# Nanobody substitutions against a Bacteroidota acyl carrier protein

The target is an acyl carrier protein from Bacteroidota.

Target sequence: MDKSQKLDEVMALALSVPLEEINDDLAYQSIPEWDSMSHMVLMTELETAFGISIETDDMLEMNTMPKVREILQKYGVMQTN

Starting nanobody, numbered sequentially along the chain: DVQLVESGGGLVQPGGSLRLSCAASGDFSILLEMGWYRQAPGKQRELVATILTLGTTDYADSVKGRFTISRDNAKNTVYLQMNSLRPEDTAVYYCNAEVLSRGEPPEDYWGQGTLVTVSS

Computed backbone of the complex, before any changes:
């Protein structure tokens, strides 16, 4: 299973949007479904899905799809061979 | 704790079809990934097909076009429709699920396996 495909599904489930809304232009407040409350829920769902504990400063930085991927890579969970 | 119960295996002639089912039960938040693996005698266990919660699928090259994985999230059940079966598909088929629970790392669970024999 591709970890990027897993991330996309987790994002869609957590934000309650169609999978098609998950693309590189998706960002905090770029759609109404991603706001301050859903952001905190999203961070919790990412921790659960990848089995990690995300630092608060990193959570604040994870506000676009590229940043989400970048930070998750920092935690060692977005690698392919 | 999570249990996976497989069914649908059996003896079938080449060109035949079987449908495997695997129902998950127990204490879990999300079944993120479910799938099927198989192990033939003297070989390593190999991936057959996987499916994520929203329907993203992946198939081994050897089964593409012949096997179809699907899931019913309301029943926590995954299916494998196997068509155009060949003798080389003979194996024990194992259900796998990646389970997410709050506060715990993802955990993989395995069924006990169901035997599929394709023989004339």
């Amino acid at each position: 299973m591709d970890k990027s495909q897993k991330l996309d599904e987790v994002m869609a489930l957590a934000l309650s949007v169609p999978l098609e809304e998950i693309n590189d232009d998706l960002a905090y407040q770029s759609i109404p479904e991603w706001d301050s409350m859903s952001h905190m829920v999203l961070m919790t769902e990412l921790e659960t899905a990848f089995g990690i504990s995300i630092e608060t400063d990193d959570m604040l930085e994870m506000n676009t799809m590229p940043k989400v991927r970048e930070i998750l890579q920092k935690y060692g969970v977005m690698q392919t061979n | 704790d999570v249990q996976l119960v497989e069914s649908g295996g059996g003896l079938v002639q080449p060109g035949g079809s079987l449908r495997l089912s695997c129902a998950a039960s127990g204490d879990f938040s999300i079944l993120l990934e479910m799938g099927w693996y198989r192990q033939a005698p003297g070989k390593q266990r190999e991936l057959v097909a996987t499916i994520l919660t929203l329907g993203t699928t992946d198939y081994a090259d050897s089964v593409k076009g012949r096997f179809t994985i699907s899931r019913d999230n309301a029943k926590n059940t995954v299916y494998l429709q196997m068509n155009s079966l060949r003798p080389e598909d003979t194996a024990v088929y194992y259900c796998n699920a990646e389970v997410l629970s709050r506060g715990e790392p993802p955990e993989d669970y395995w069924g006990q396996g169901t035997l599929v024999t394709v023989s004339s």

All structures and effects described here come from computation, and none was measured experimentally.

## Round 1: E33L, L54R, T56Q

In the starting nanobody, the first parent, Glu33 of CDR1 grazes target Met1. In CDR2, Leu54 and Thr56 both hydrogen-bond to target Glu9 through the backbone. Leu54 also packs against target Glu9 and Leu13, while Thr56 makes a further hydrogen bond to Glu9 and rests on target Gln5.

The predicted effect is negative, and the parent stays. The variant cannot be placed reliably, perhaps because longer polar side chains disturb the loop's fit around Glu9.

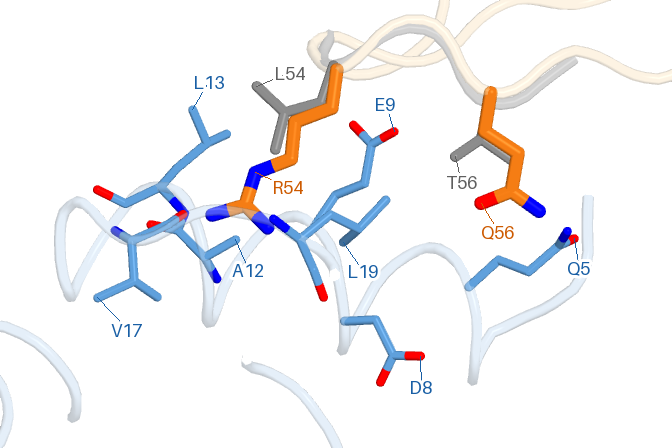
L54R and T56Q overlaid on the parent's pose near target Gln5, Glu9 and Leu13, with old side chains gray, new ones orange and target residues blue. Only one of the repeated predictions is pictured each time, with dashes for its possible hydrogen bonds; the text follows the consensus of the predictions, so the two can differ.

## Round 2: R102P

Arg102, in CDR3, has no consistent contact with the target. Replacing it has a positive predicted effect, and this variant becomes the parent. Pro102 only brushes target Thr48, so the gain may come from stiffening the loop more than from direct contact.

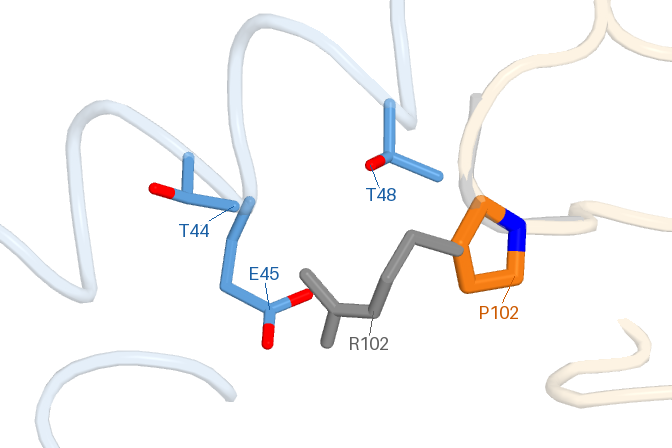
R102P with target Thr44, Glu45 and Thr48.

## Round 3: E33D, T53R, E104S

Binder Glu33 and Glu104 lightly touch target Met1 and Thr48, respectively. Thr53, in CDR2, makes a backbone hydrogen bond to target Glu9 and lies against target Leu13.

Together, the substitutions have a strongly negative predicted effect and are discarded. No dependable pose emerges, and the parent's contacts do not single out a cause.

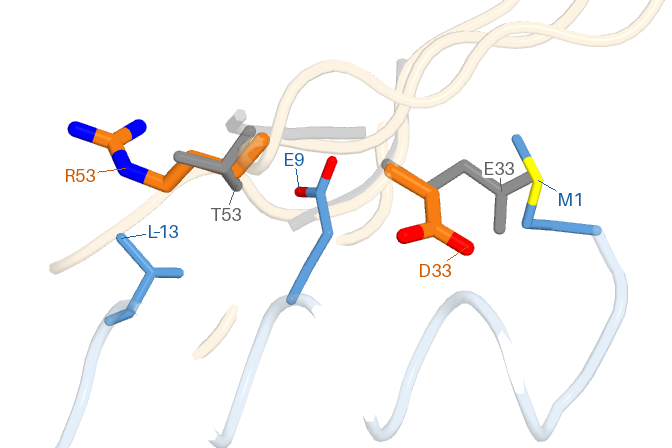
T53R and E33D on the parent's pose, with target Met1, Glu9 and Leu13.

## Round 4: T53D, T56D, D58G, E104I

Binder Thr53 and Thr56 both hydrogen-bond to target Glu9 and contact target Leu13 and Gln5, respectively. Asp58 rests on target Met1, and Glu104 skims target Thr48.

The parent is kept, as the predicted effect is strongly negative and the binding mode uncertain. Two new carboxylates near Glu9 would plausibly repel it, although the other substitutions may contribute.

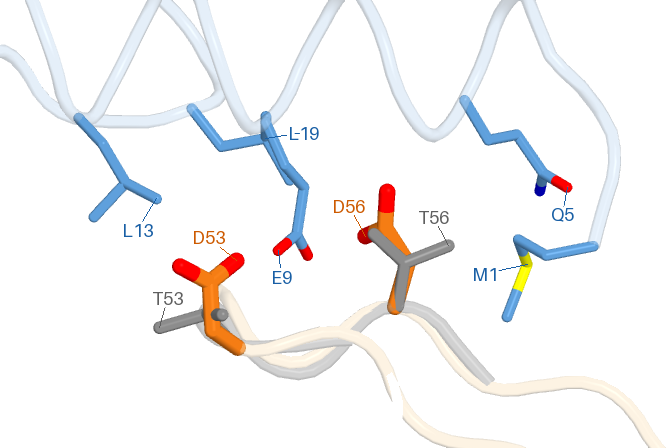
T56D and T53D on the parent's pose, with target Gln5, Glu9 and Leu13.

## Round 5: L32F, T53R, S101N

Leu32, in CDR1, packs against target Lys6. Thr53 contacts target Leu13 and bonds through its backbone to target Glu9, while Ser101 in CDR3 grazes target Thr48.

Here the predicted effect is strongly positive, and all three substitutions enter the parent. Phe32 spreads across target Lys6, Glu9, Val10 and Leu13, while Arg53 and Asn101 keep their predecessors' contacts. The ring probably covers more nonpolar helix surface, and arginine may complement the nearby acidic charge, but their contributions are not separated. Since T53R also appeared in round 3, its company evidently matters.

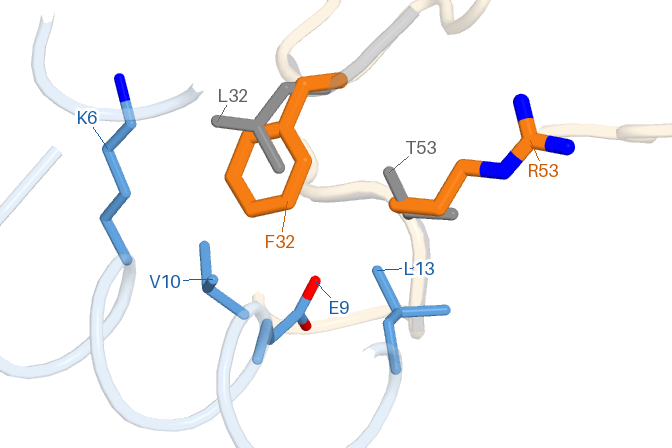
L32F and T53R with target Lys6, Glu9, Val10 and Leu13.

## Round 6: L100F

Leu100, in CDR3, sits against target Ala49. This substitution alone has a strongly negative predicted effect, so leucine stays. The pose becomes unreliable, suggesting that a rigid aromatic ring fits poorly against this helix end.

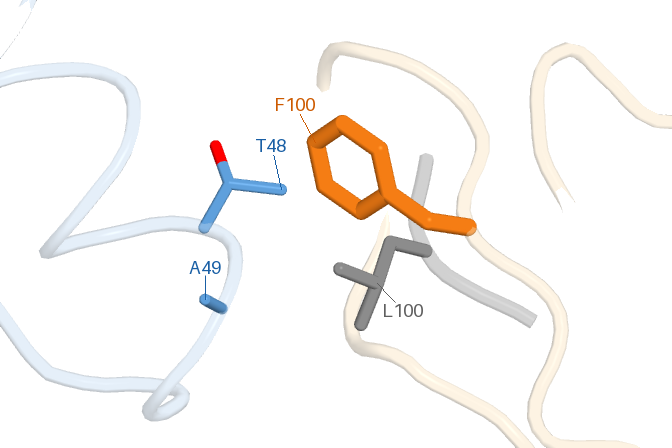
L100F on the parent's pose, with target Thr48 and Ala49.

## Round 7: E104S

Binder Glu104 makes only glancing contact with target Thr48. The predicted effect is essentially neutral, and the parent is unchanged. Ser104 touches Thr48 just as lightly, so the charge at this peripheral position seems to matter little.

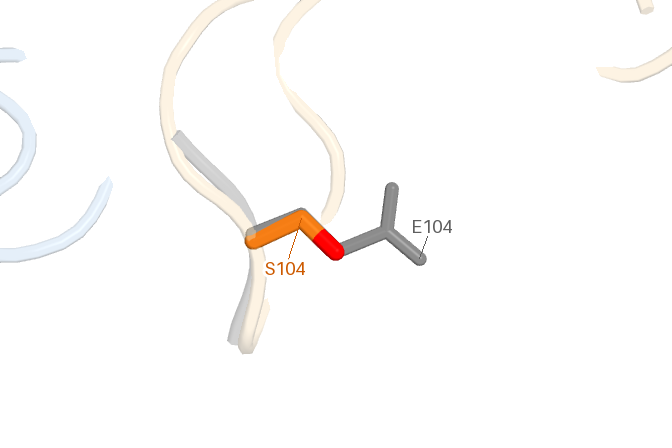
E104S, with no target residue near enough to be drawn.

## Round 8: T50I, R53K, L54K, E98Y

Binder Thr50 brushes target Met1. Arg53 and Leu54 make backbone hydrogen bonds to target Glu9 and lie against target Leu13, with Leu54 also packing on Glu9. Glu98, in CDR3, forms a salt bridge with target Lys6.

A strongly negative predicted effect leaves the parent in place. No trustworthy pose is found. Tyrosine cannot form the salt bridge, and Lys54 puts charge beside the nonpolar Leu13; either could contribute.

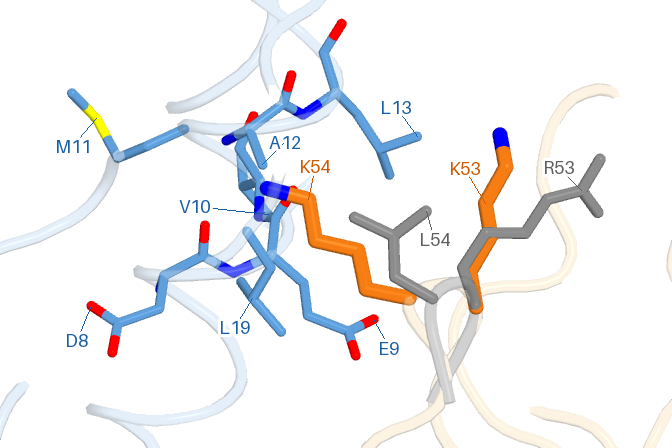
L54K and R53K on the parent's pose, with target Glu9, Ala12 and Leu13.

## Round 9: T56S, G103N, P106G

Binder Thr56 hydrogen-bonds to target Glu9 and rests on target Gln5. In CDR3, Gly103 skims target Thr48, and Pro106 packs against target Phe50 and Gly51.

The predicted effect is strongly negative, and none is retained. The variant's placement is uncertain. Serine keeps a hydroxyl but loses a methyl group, while exchanging proline for glycine removes packing surface and probably loosens CDR3.

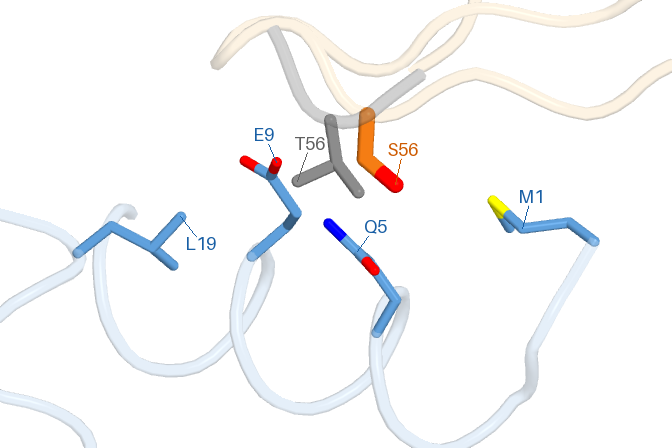
T56S with target Met1, Gln5 and Glu9.

## Round 10: F32A, L52R, N101Y

Binder Phe32 covers target Lys6, Glu9, Val10 and Leu13. Leu52, in CDR2, nestles among target Met1, Gln5, Lys6 and Glu9, and Asn101 grazes target Thr48.

This set is dropped, its predicted effect being strongly negative. With no credible pose, the likely causes are loss of the ring's packing and a long cation crowded beside Lys6.

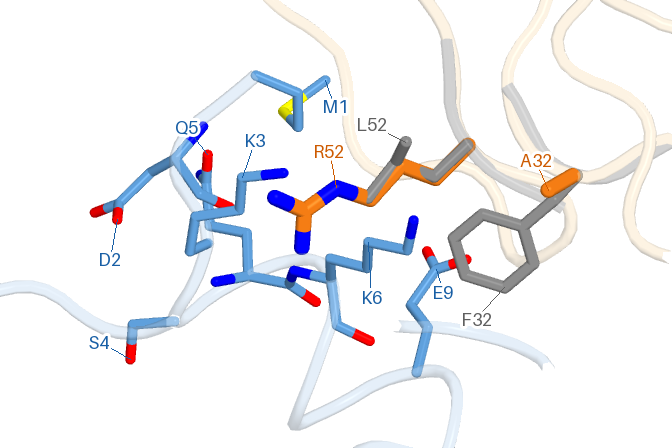
L52R and F32A on the parent's pose, with target Met1, Gln5, Lys6 and Glu9.

## Round 11: F32G, L100M, E104R

Binder Phe32 lies along the target helix from Lys6 to Leu13, Leu100 contacts target Ala49, and Glu104 brushes target Thr48.

For this combination the predicted effect is strongly negative, and the parent stands. The pose is again unresolved. Glycine, like alanine, would leave the surface under Phe32 uncovered, though neither is tested alone.

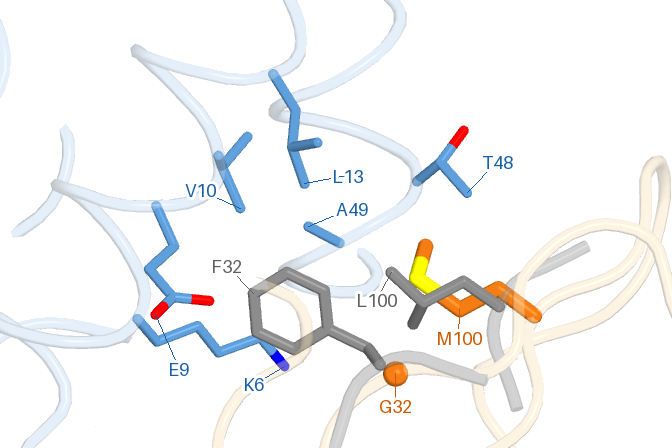
F32G and L100M on the parent's pose, with target Lys6, Val10, Leu13 and Ala49.

## Round 12: L52V

Binder Leu52 packs among target Met1, Gln5, Lys6 and Glu9. Shortening it has a strongly negative predicted effect, and leucine is retained. The variant has no reliable placement. Valine is also hydrophobic but branches nearer the backbone, so reach and shape appear important here.

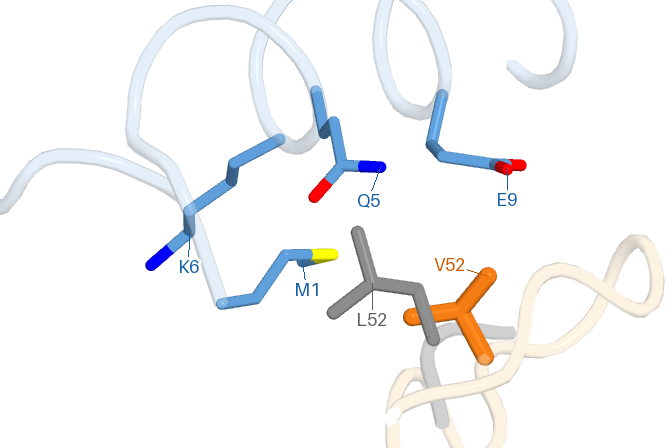
L52V with target Met1, Gln5, Lys6 and Glu9.

## Round 13: L54P

Binder Leu54 packs against target Glu9 and Leu13 and makes a backbone hydrogen bond to Glu9. The predicted effect of proline is strongly negative, so the parent remains. No convincing pose results. Proline lacks an amide hydrogen and restricts the backbone, which probably disrupts the loop's hold on Glu9.

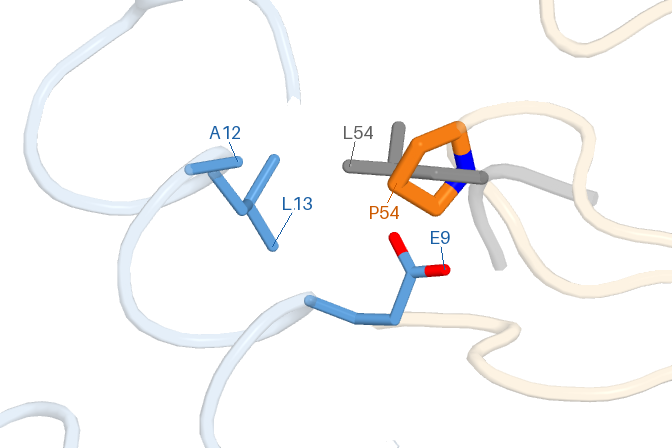
L54P with target Glu9, Ala12 and Leu13.

## Round 14: L54Y

The same Leu54, set against target Glu9 and Leu13, becomes tyrosine. This substitution has a strongly negative predicted effect and is not kept. Its pose is doubtful even though the backbone amide survives, implying that the side chain matters too. A compact aliphatic group may fit where rings and long cations do not.

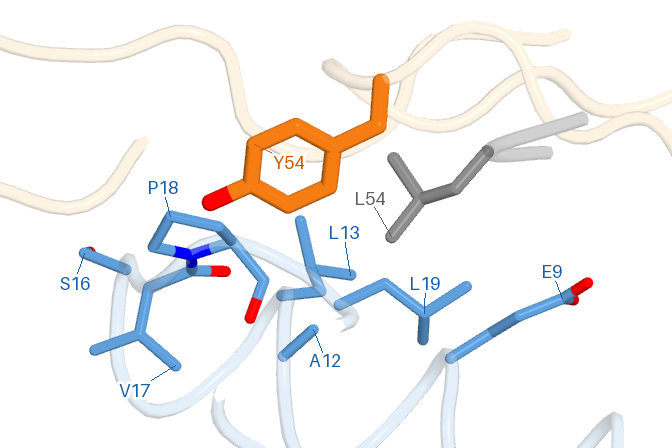
L54Y with target Glu9, Ala12, Leu13 and Leu19.

## Round 15: L52Y, G55Y, E98K, L100I

Binder Leu52 contacts target Met1, Gln5, Lys6 and Glu9, and the Gly55 backbone hydrogen-bonds to Glu9. Glu98 pairs with target Lys6, and Leu100 rests on target Ala49.

The predicted effect is strongly negative, and the parent carries on. The complex cannot be modelled with confidence. Two tyrosines may crowd CDR2, and Lys98 would turn attraction to Lys6 into repulsion.

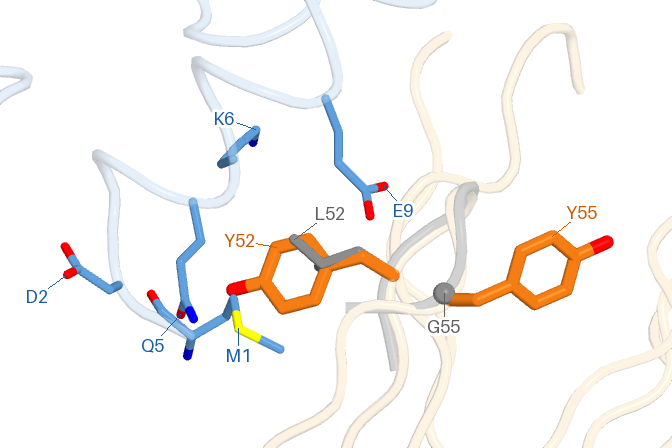
L52Y and G55Y on the parent's pose, with target Met1, Gln5, Lys6 and Glu9.

## Round 16: S29G, E33D, D58N, E107Q

Binder Ser29 and Glu107 have no persistent target contacts. Glu33 grazes target Met1, and Asp58 packs against it.

The combined predicted effect is positive, and all four are carried forward. Asn58 hydrogen-bonds to target Gln5 and Asp33 packs against Met1, while binder Leu52 loses its Met1 contact. Gly29 and Gln107 still make no steady contact. The new hydrogen bond and reduced negative charge facing an acidic target may help, but no substitution is isolated. All three round 3 substitutions have now been tolerated in other backgrounds, leaving that result unexplained.

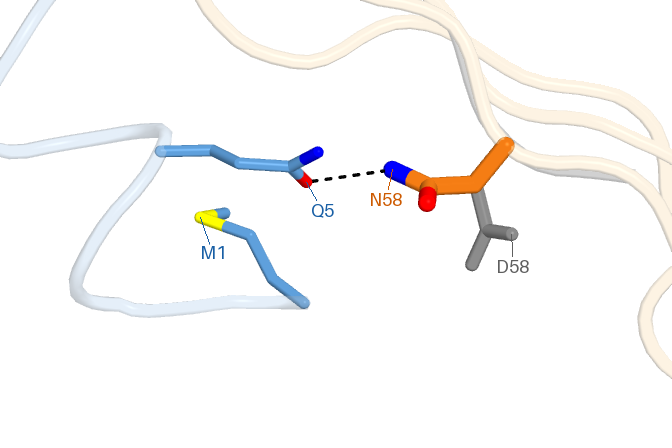
D58N with target Met1 and Gln5.

## What the target favors

The round 16 design is the best overall, with a confidently modelled interface and a strongly positive predicted effect relative to the start. It carries S29G, L32F, E33D, T53R, D58N, S101N, R102P and E107Q.

Final sequence: DVQLVESGGGLVQPGGSLRLSCAASGDFGILFDMGWYRQAPGKQRELVATILRLGTTNYADSVKGRFTISRDNAKNTVYLQMNSLRPEDTAVYYCNAEVLNPGEPPQDYWGQGTLVTVSS

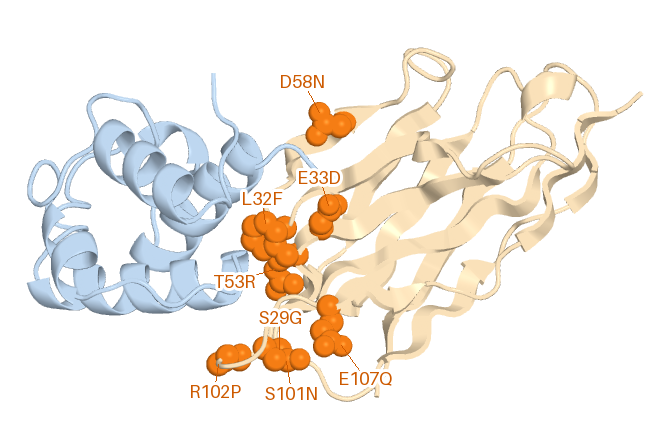
The whole final complex, with the target pale blue, the binder pale orange and side chains that differ from the start as orange spheres.

The predictions favor a CDR2 that holds target Glu9 through backbone hydrogen bonds from binder residues 53 to 56, with a further bond from Thr56. Nonpolar packing surrounds this anchor: aromatic Phe32 on target Lys6, Glu9 and Val10, Leu52 on Gln5 and Glu9, and Leu54 beside Leu13. Binder Glu98 supplies an acid for target Lys6, Asn58 an amide for Gln5, and Asp33 a short side chain against Met1. In CDR3, Leu100 and Pro106 cover target Ala49 and Phe50, and proline is preferred to arginine at 102.

Single substitutions argue against valine at binder position 52, proline or tyrosine at 54, and phenylalanine at 100. Less directly, combined substitutions suggest avoiding very small residues at 32, acids near target Glu9, bulk at 55, glycine at 106 and loss of the Glu98 charge.